# Nanobody side chains at an acidic face of a DUF3768 protein

An exposed protein surface crowded with carboxylates poses a chemical problem. Its charges are already well solvated, so a binder must replace the water it displaces with good polar partners while also covering the nonpolar patches between them. The target here, a DUF3768 domain-containing protein from Pseudomonadota, presents such a surface on its strands and adjoining loops. All structures and binding effects described below are computed predictions, and none has been measured.

Target: MGFDDEVDAARRRLEAALAVKDEPFDDLAALQALLPRIQAKIQSRRLTFQLGGDDDETSIEIVHVERDEALGFIFADDGEYVFESNHEEFFDDFVDEDADSFTLRLYETLRSDLPKYEVETKG

Starting nanobody: QVQLQESGGGLVQPGGSLRLSCTASESISKLRIMGWYRQISGKERELVARIRKNGSRTDYSDSVKGRFTITRDNTKNTVYLQMNSLKRGDTAVYYCNAQWFEDKEKVDIWGQGTQVTVSS

This is the structural model for those sequences.
Amino acid sequence: MGFDDEVDAARRRLEAALAVKDEPFDDLAALQALLPRIQAKIQSRRLTFQLGGDDDETSIEIVHVERDEALGFIFADDGEYVFESNHEEFFDDFVDEDADSFTLRLYETLRSDLPKYEVETKG
Amino acid sequence: QVQLQESGGGLVQPGGSLRLSCTASESISKLRIMGWYRQISGKERELVARIRKNGSRTDYSDSVKGRFTITRDNTKNTVYLQMNSLKRGDTAVYYCNAQWFEDKEKVDIWGQGTQVTVSS
């Protein structure tokens, strides 16, 4: 593949990426796509991740298995993924518009802070 | 810039009720979390109640569960704390707090506080 062909291909990828960024964000579809990414990245006996919600809002619930407690919830809101913690003293809330970087940050947050939660709370 | 104005504090007898209001200077639809904290004299500021955007999810400290109710009225840009069955231990300065994200960073703001005094 020649230089000009590579430039043309890169330009098409950039144009496609810009077009996708401008489109309306389907919150439910976004969460449905995110769930398997999280499950693949964070394989744990301590945690389960479940798509759920009530009448008003779909979310991914993060449940600590042994404690039988929701640690927090993930929402999709206007093109962003939002983690809302049930235990702000252990896990900070955060947001990201990119599914991969959001998943990485969730992984890092849980890896870093879950031990403190498990030590300092009652089972 | 968002500003919060509390009102509704005052002196009340034990067993009485008060309703605190917190009005935002802009639409509260962008504010993901709004809530009330209190500072009892000689102690650190503690969560009383909070309410999240769109989900009506609420959190209460154990000391106020069943007695206090937080609600949100987007048409008035206002969050309310209904405080019933007040006890002398509820005496504190009550602060409104609001939180949201800008450029992936959590931003929060506080009101000036309103005094609640429960005494006979």

Numbering runs sequentially along each chain and follows no antibody scheme. Changes are always in the binder, and each design is built on and compared with the incumbent, the best design so far.

## The CDR3 patch and the CDR2 flank

The first design combines R50→N and F101→L. In the starting nanobody, R50 forms a salt bridge with target E88, and F101 rests against target D93, F94 and V95. As long as this pair is included, the binder is predicted to fall far short of the incumbent. No reliable pose emerges. Loss of either the long cation or the aromatic ring could be responsible.

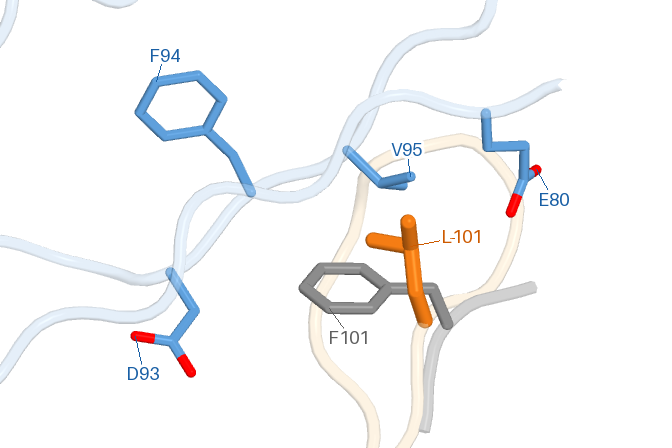
F101→L is overlaid on the earlier pose near target D93, F94 and V95, with the old side chain gray, the new one orange and target residues blue. Throughout, dashed lines are the polar contacts of just the one model drawn; the text counts only contacts that most of the models share.

N54→D alters a CDR2 residue that only grazes target E57, while F101→W enlarges the ring lying on target residues 93–95. The predicted outcome is looser binding than the incumbent's, with no dependable pose. An added carboxylate may be repelled by this acidic face, or the indole may fit poorly.

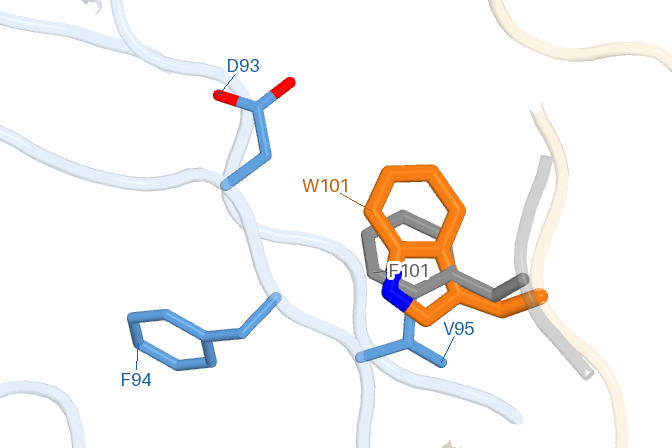
F101→W is shown beside target D93, F94 and V95.

F101→V changes the residue on that patch by itself. Engineered into the incumbent, it greatly loosens predicted binding and leaves the pose uncertain. This loss belongs to position 101 alone, and suggests that a short, branched side chain cannot reproduce the fit of the phenyl ring.

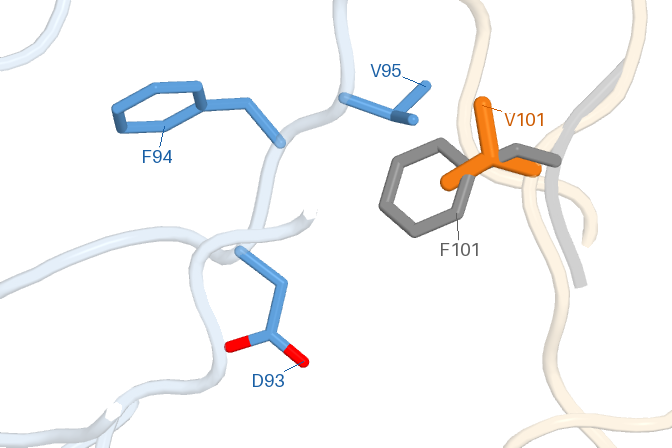
F101→V is overlaid on the earlier pose beside target D93, F94 and V95.

R50→Y replaces the salt-bridge partner of target E88 with a neutral phenol. With tyrosine present, the nanobody is predicted to outbind the incumbent, and this design takes its place. Y50 hydrogen-bonds to E88. Nearby, binder N54 now lies against target F75 and E84 and hydrogen-bonds to the latter. Tyrosine may keep the carboxylate satisfied while allowing CDR2 to settle closer.

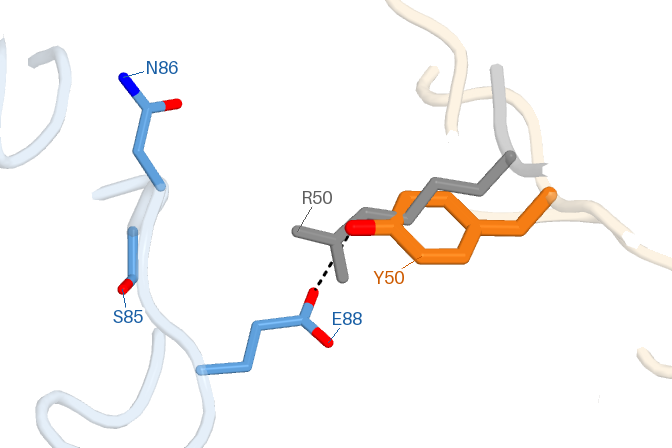
R50→Y is shown with target S85, N86 and E88.

## The acidic strands facing CDR1 and CDR2

R32→N and R52→Q neutralize two arginines. Binder R32 pairs with target D77, while R52 lies on target E84, hydrogen-bonds to the S85 backbone and pairs with E88 and D93. The expected result is far looser binding, and the complex cannot be placed with confidence. Amides can donate hydrogen bonds but probably cannot replace charge here, although the share of each change is unknown.

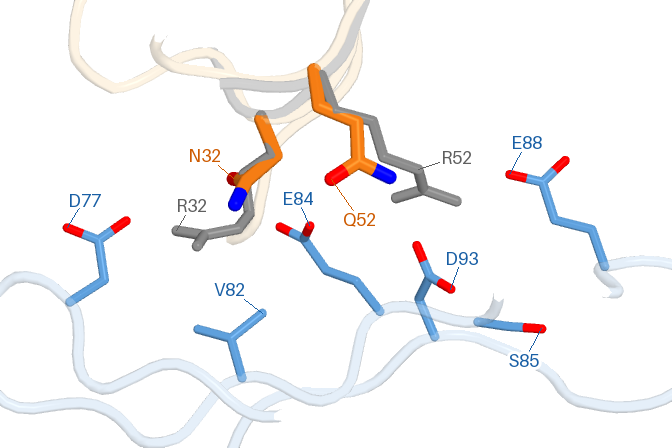
R32→N and R52→Q are overlaid on the earlier pose near target D77, E84, S85, E88 and D93.

N54→R lengthens a residue now touching target E57, F75 and E84, and F101→D puts a carboxylate in place of the ring on target residues 93–95. Introduced together, they sharply weaken modelled binding, and no credible pose remains. Aspartate beside target D93 is plausibly repulsive, so the result says little about arginine at 54.

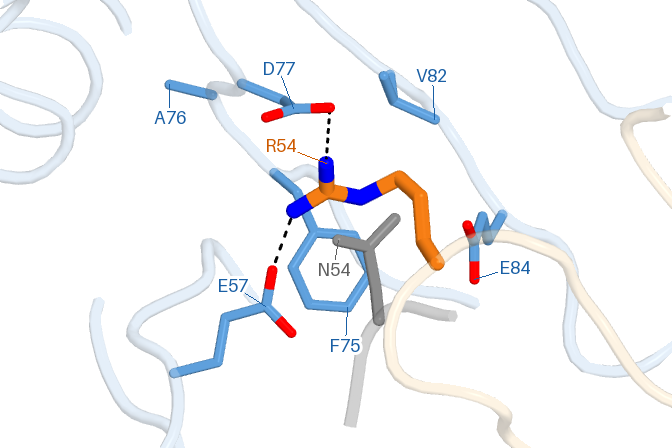
N54→R is shown among target E57, F75, D77 and E84.

R32→K retains the charge facing target D77, while Y50→A removes the hydrogen bond to target E88. While it carries both, the binder is expected to underperform the incumbent, and its pose is unresolved. Alanine gives up the phenol and lysine offers fewer hydrogen-bond donors than arginine, either of which could matter.

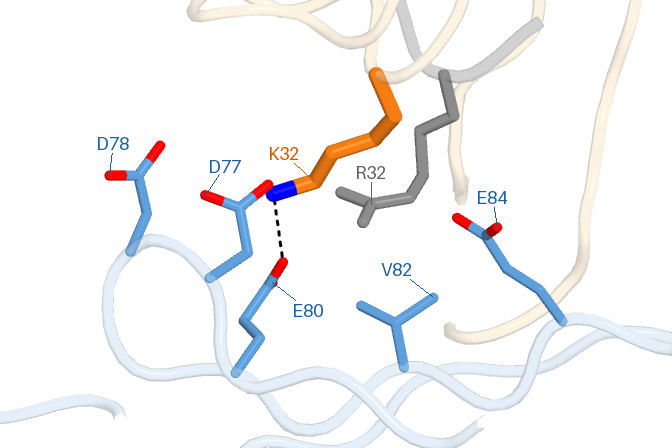
R32→K is shown near target D77, E80, V82 and E84.

R32→Y removes the cation at target D77, and F101→L removes the ring from target residues 93–95. The prediction is a much looser binder with no trustworthy pose. Disturbing CDR1 and CDR3 together may leave too little to hold the orientation. The incumbent still differs from the start only by Y50.

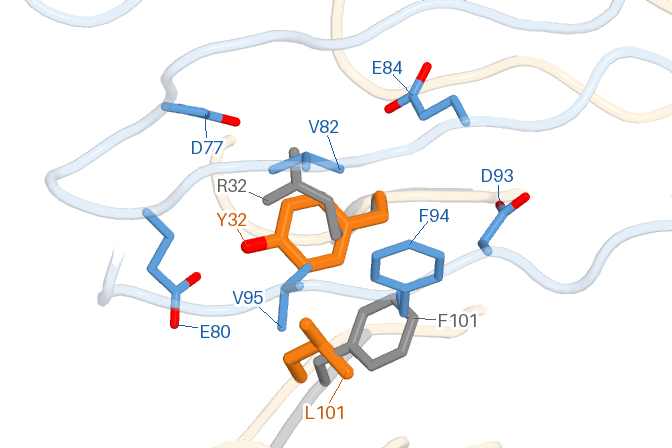
R32→Y and F101→L are overlaid on the earlier pose near target D77, V82, D93, F94 and V95.

## The CDR2 turn and the surface around target E84

N54→P replaces the amide that touches target E57 and F75 and hydrogen-bonds to target E84. Built into the incumbent, it loosens predicted binding. The pose shifts, with P54 against F75 and D77. Binder F101 gains contact with target V82, and binder E105 and K106 pair with target R105 and E88, respectively. However, binder R52 loses its hold on target E84, S85 and E88. Proline's constrained backbone probably reshapes the turn at a cost that the new contacts do not repay.

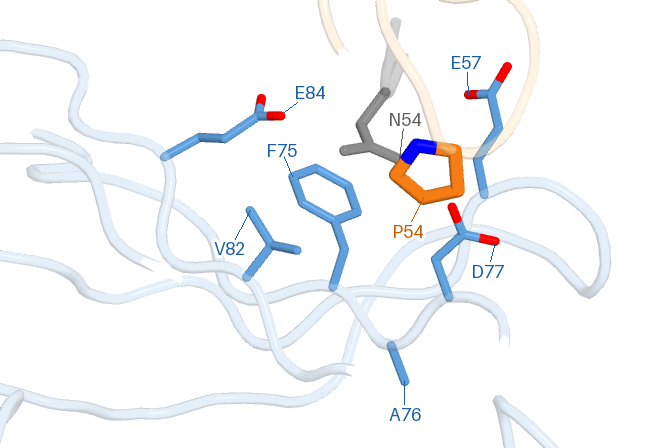
N54→P is shown with target E57, F75, D77 and E84.

N54→M changes the same residue, and G55→N adds a side chain where glycine only brushes target E57. With this pair included, the binder is predicted to outbind the incumbent by a wide margin, and both changes are carried forward. M54 spreads across target E57, F75, D77 and E84, N55 rests on E57, and binder Y50 now also packs against target E88. Flexible methionine may cover the phenyl ring and neighbouring side-chain carbons better than asparagine, but neither change is isolated.

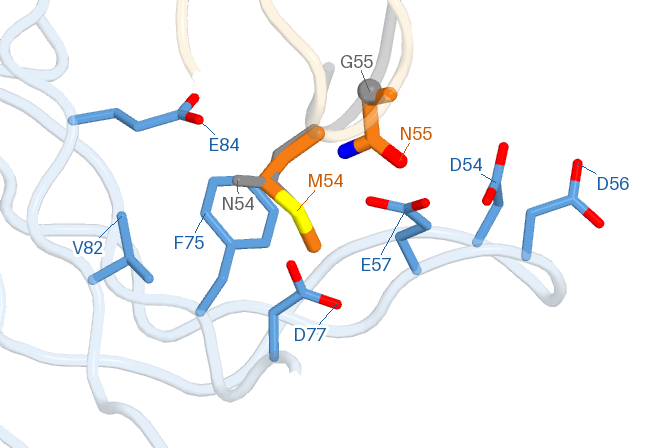
N54→M and G55→N are shown near target E57, F75, D77 and E84.

N55→T puts a β-branched residue at the position resting on target E57. The computed outcome is looser binding than the incumbent's. The nanobody adopts a different pose, in which T55 hydrogen-bonds to target D77. In this setting, threonine seems poorly suited to the previous arrangement of the loop.

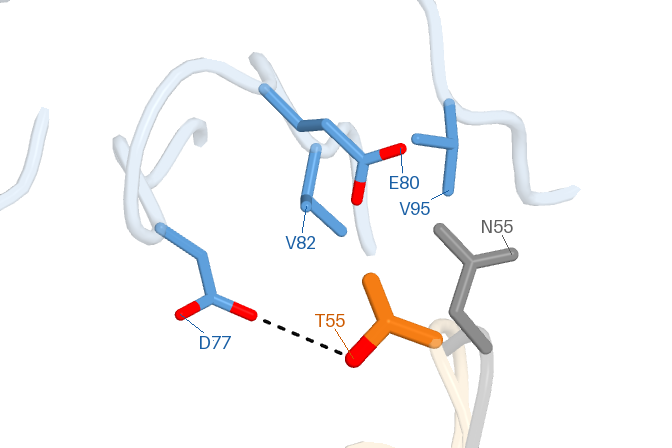
N55→T is shown near target D77, E80 and V82, with the old binder overlaid on the new pose.

R52→H shortens the residue that spans target E84, the S85 backbone, E88 and D93. Placed in the incumbent, it greatly weakens predicted binding. H52 touches and hydrogen-bonds to E84 but reaches none of the other partners. Histidine is short and mostly neutral, which probably explains the lost salt bridges.

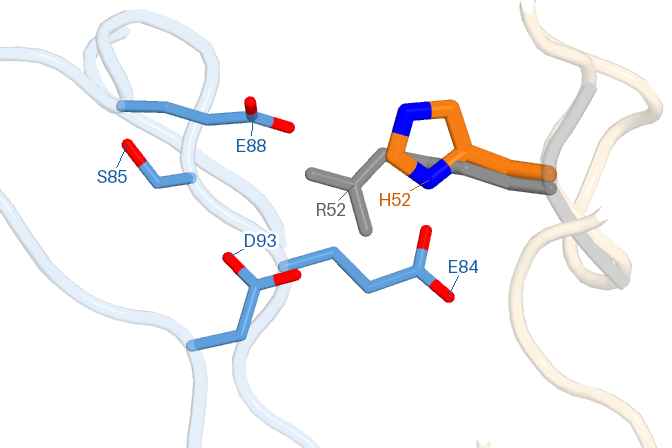
R52→H is shown with target E84, S85, E88 and D93.

R52→K places another cation in that cluster, together with N55→T at the contact with target E57. Provided both are present, the binder is expected to outbind the incumbent, and this design succeeds it. K52 keeps arginine's partners and also packs on target E88. T55 now lies on target F73, F75 and E84, hydrogen-bonding to E84 through both side chain and backbone. Binder K30 gains contact with target D78 and a salt bridge to E80. In exchange, binder R57 leaves target F73 and E84, and Y50 loses its packing on E88.

Because threonine was unfavorable alongside R52, its effect appears to depend on its neighbour. The slimmer tip of lysine may give the turn room to seat T55 on E84.

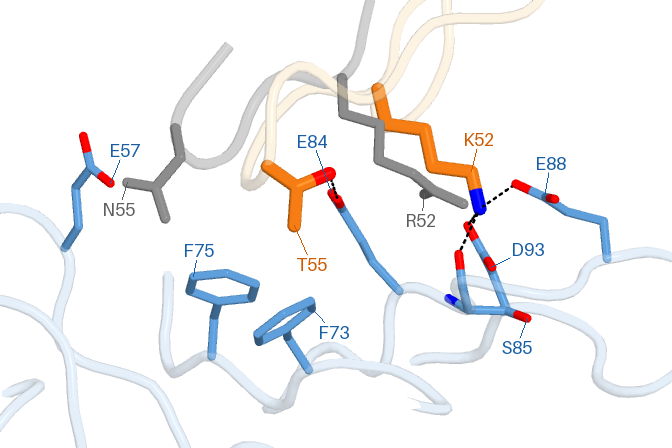
R52→K and N55→T are shown with target F73, F75, E84, S85, E88 and D93.

## The central contacts and their periphery

S29→R replaces a CDR1 hydrogen bond to target D78, and K52→R restores arginine at target E84, S85, E88 and D93. The predicted result is far looser binding. R29 finds no lasting partner, while R52 keeps the salt bridges but loses the S85 backbone bond and the packing on E88. This is consistent with T55 preferring lysine at 52, though the lost serine contact may also contribute.

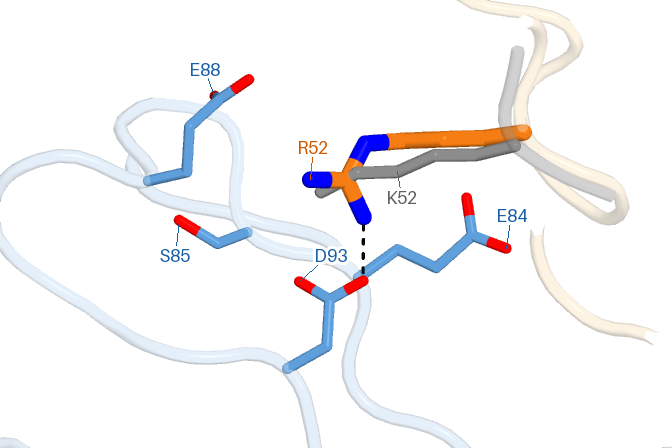
K52→R is shown with target E84, S85, E88 and D93.

K52→N removes the charge from that cluster, and R57→Y replaces a binder arginine that now hydrogen-bonds to the target N86 backbone and pairs with E88. Engineered into the incumbent, the pair severely loosens modelled binding, and no convincing pose is found. Target E88 loses its cationic partners, a likely cause that cannot be divided between the changes.

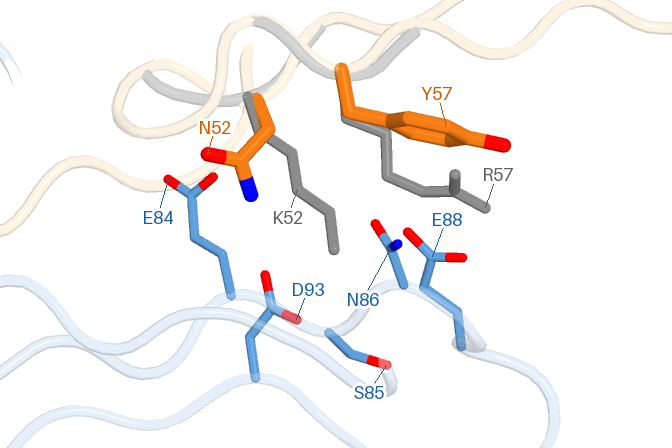
K52→N and R57→Y are overlaid on the earlier pose near target E84, N86, E88 and D93.

I33→V trims a residue that barely reaches target D93, and F101→S removes the ring from target residues 93–95. As long as these are included, the binder is predicted to trail the incumbent. V33 makes no persistent contact, and S101 only skims target E80 and V95. Binder R32 moves onto V95, while K30 exchanges its E80 salt bridge for a backbone hydrogen bond with target D78. The uncovered patch probably accounts for the loss. The contacts do not explain why it is milder than with valine at 101 in the starting nanobody.

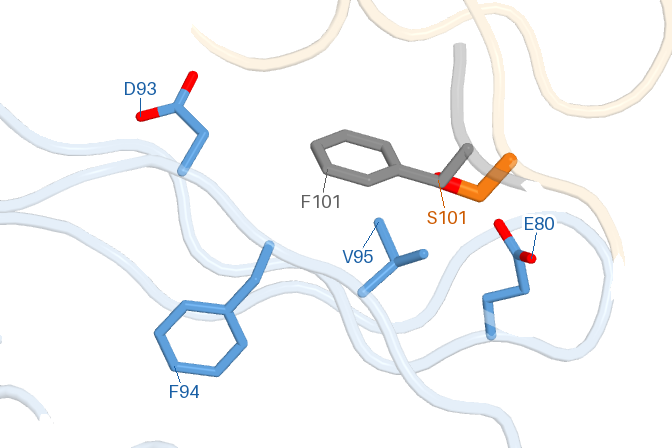
F101→S is shown with target E80, D93, F94 and V95.

M54→H and T55→F put rings into the turn, where methionine covers target F75, D77 and E84, and threonine covers F73 and F75 and hydrogen-bonds to E84. The expected outcome is a much looser binder. H54 hydrogen-bonds to target E57 and D77, and F55 touches target E57, S59, F73 and F75. Binder R57 returns to target F73 and E84, but the turn's hydrogen bonds to E84 disappear, as does binder K30's hold on target D78 and E80. The rings may displace the loop, making the new contacts a poor exchange.

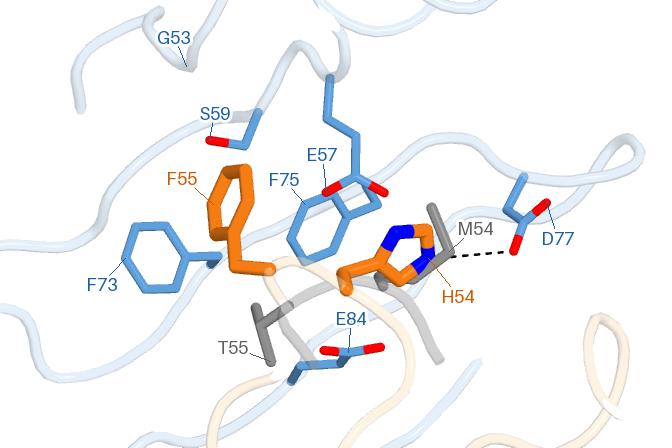
M54→H and T55→F are shown near target E57, S59, F73, F75, D77 and E84.

## What the target wants from a binder

The best design overall carries R50→Y, R52→K, N54→M and G55→T, all in CDR2. It has a confidently modelled interface and is predicted to bind far better than the starting nanobody.

Final nanobody: QVQLQESGGGLVQPGGSLRLSCTASESISKLRIMGWYRQISGKERELVAYIKKMTSRTDYSDSVKGRFTITRDNTKNTVYLQMNSLKRGDTAVYYCNAQWFEDKEKVDIWGQGTQVTVSS

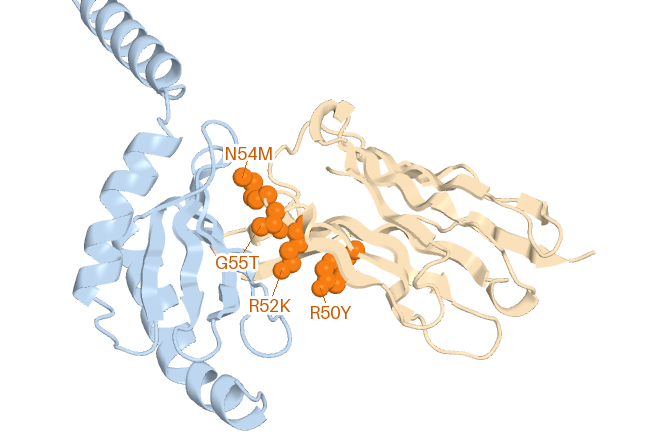
The final complex is shown with the target pale blue, the binder pale orange and side chains that differ from the start as orange spheres.

The predictions favor a long cation at binder position 52 to bridge target E88 and D93, specifically lysine when threonine occupies 55. They favor phenylalanine at 101 on target residues 93–95, and tyrosine at 50 as a hydrogen-bond donor to target E88. Over target F73, F75 and E84, the preferred turn combines flexible methionine at 54 with small, hydroxyl-bearing threonine at 55.

Around this core, binder K30, R32, K53, R57 and K104 pair with target D77, E80, E88 and D96, and binder S29 hydrogen-bonds to target D78. These contacts appear worth retaining, although none was tested alone.

The predictions disfavor replacing F101, placing short or neutral residues at 52, putting proline at 54, and introducing rings at both 54 and 55. Added carboxylates also look unpromising, though they were tried only alongside other changes. Positive charge is favored where it reaches a partner in a suitable geometry, and neighbouring CDR2 positions are best chosen together.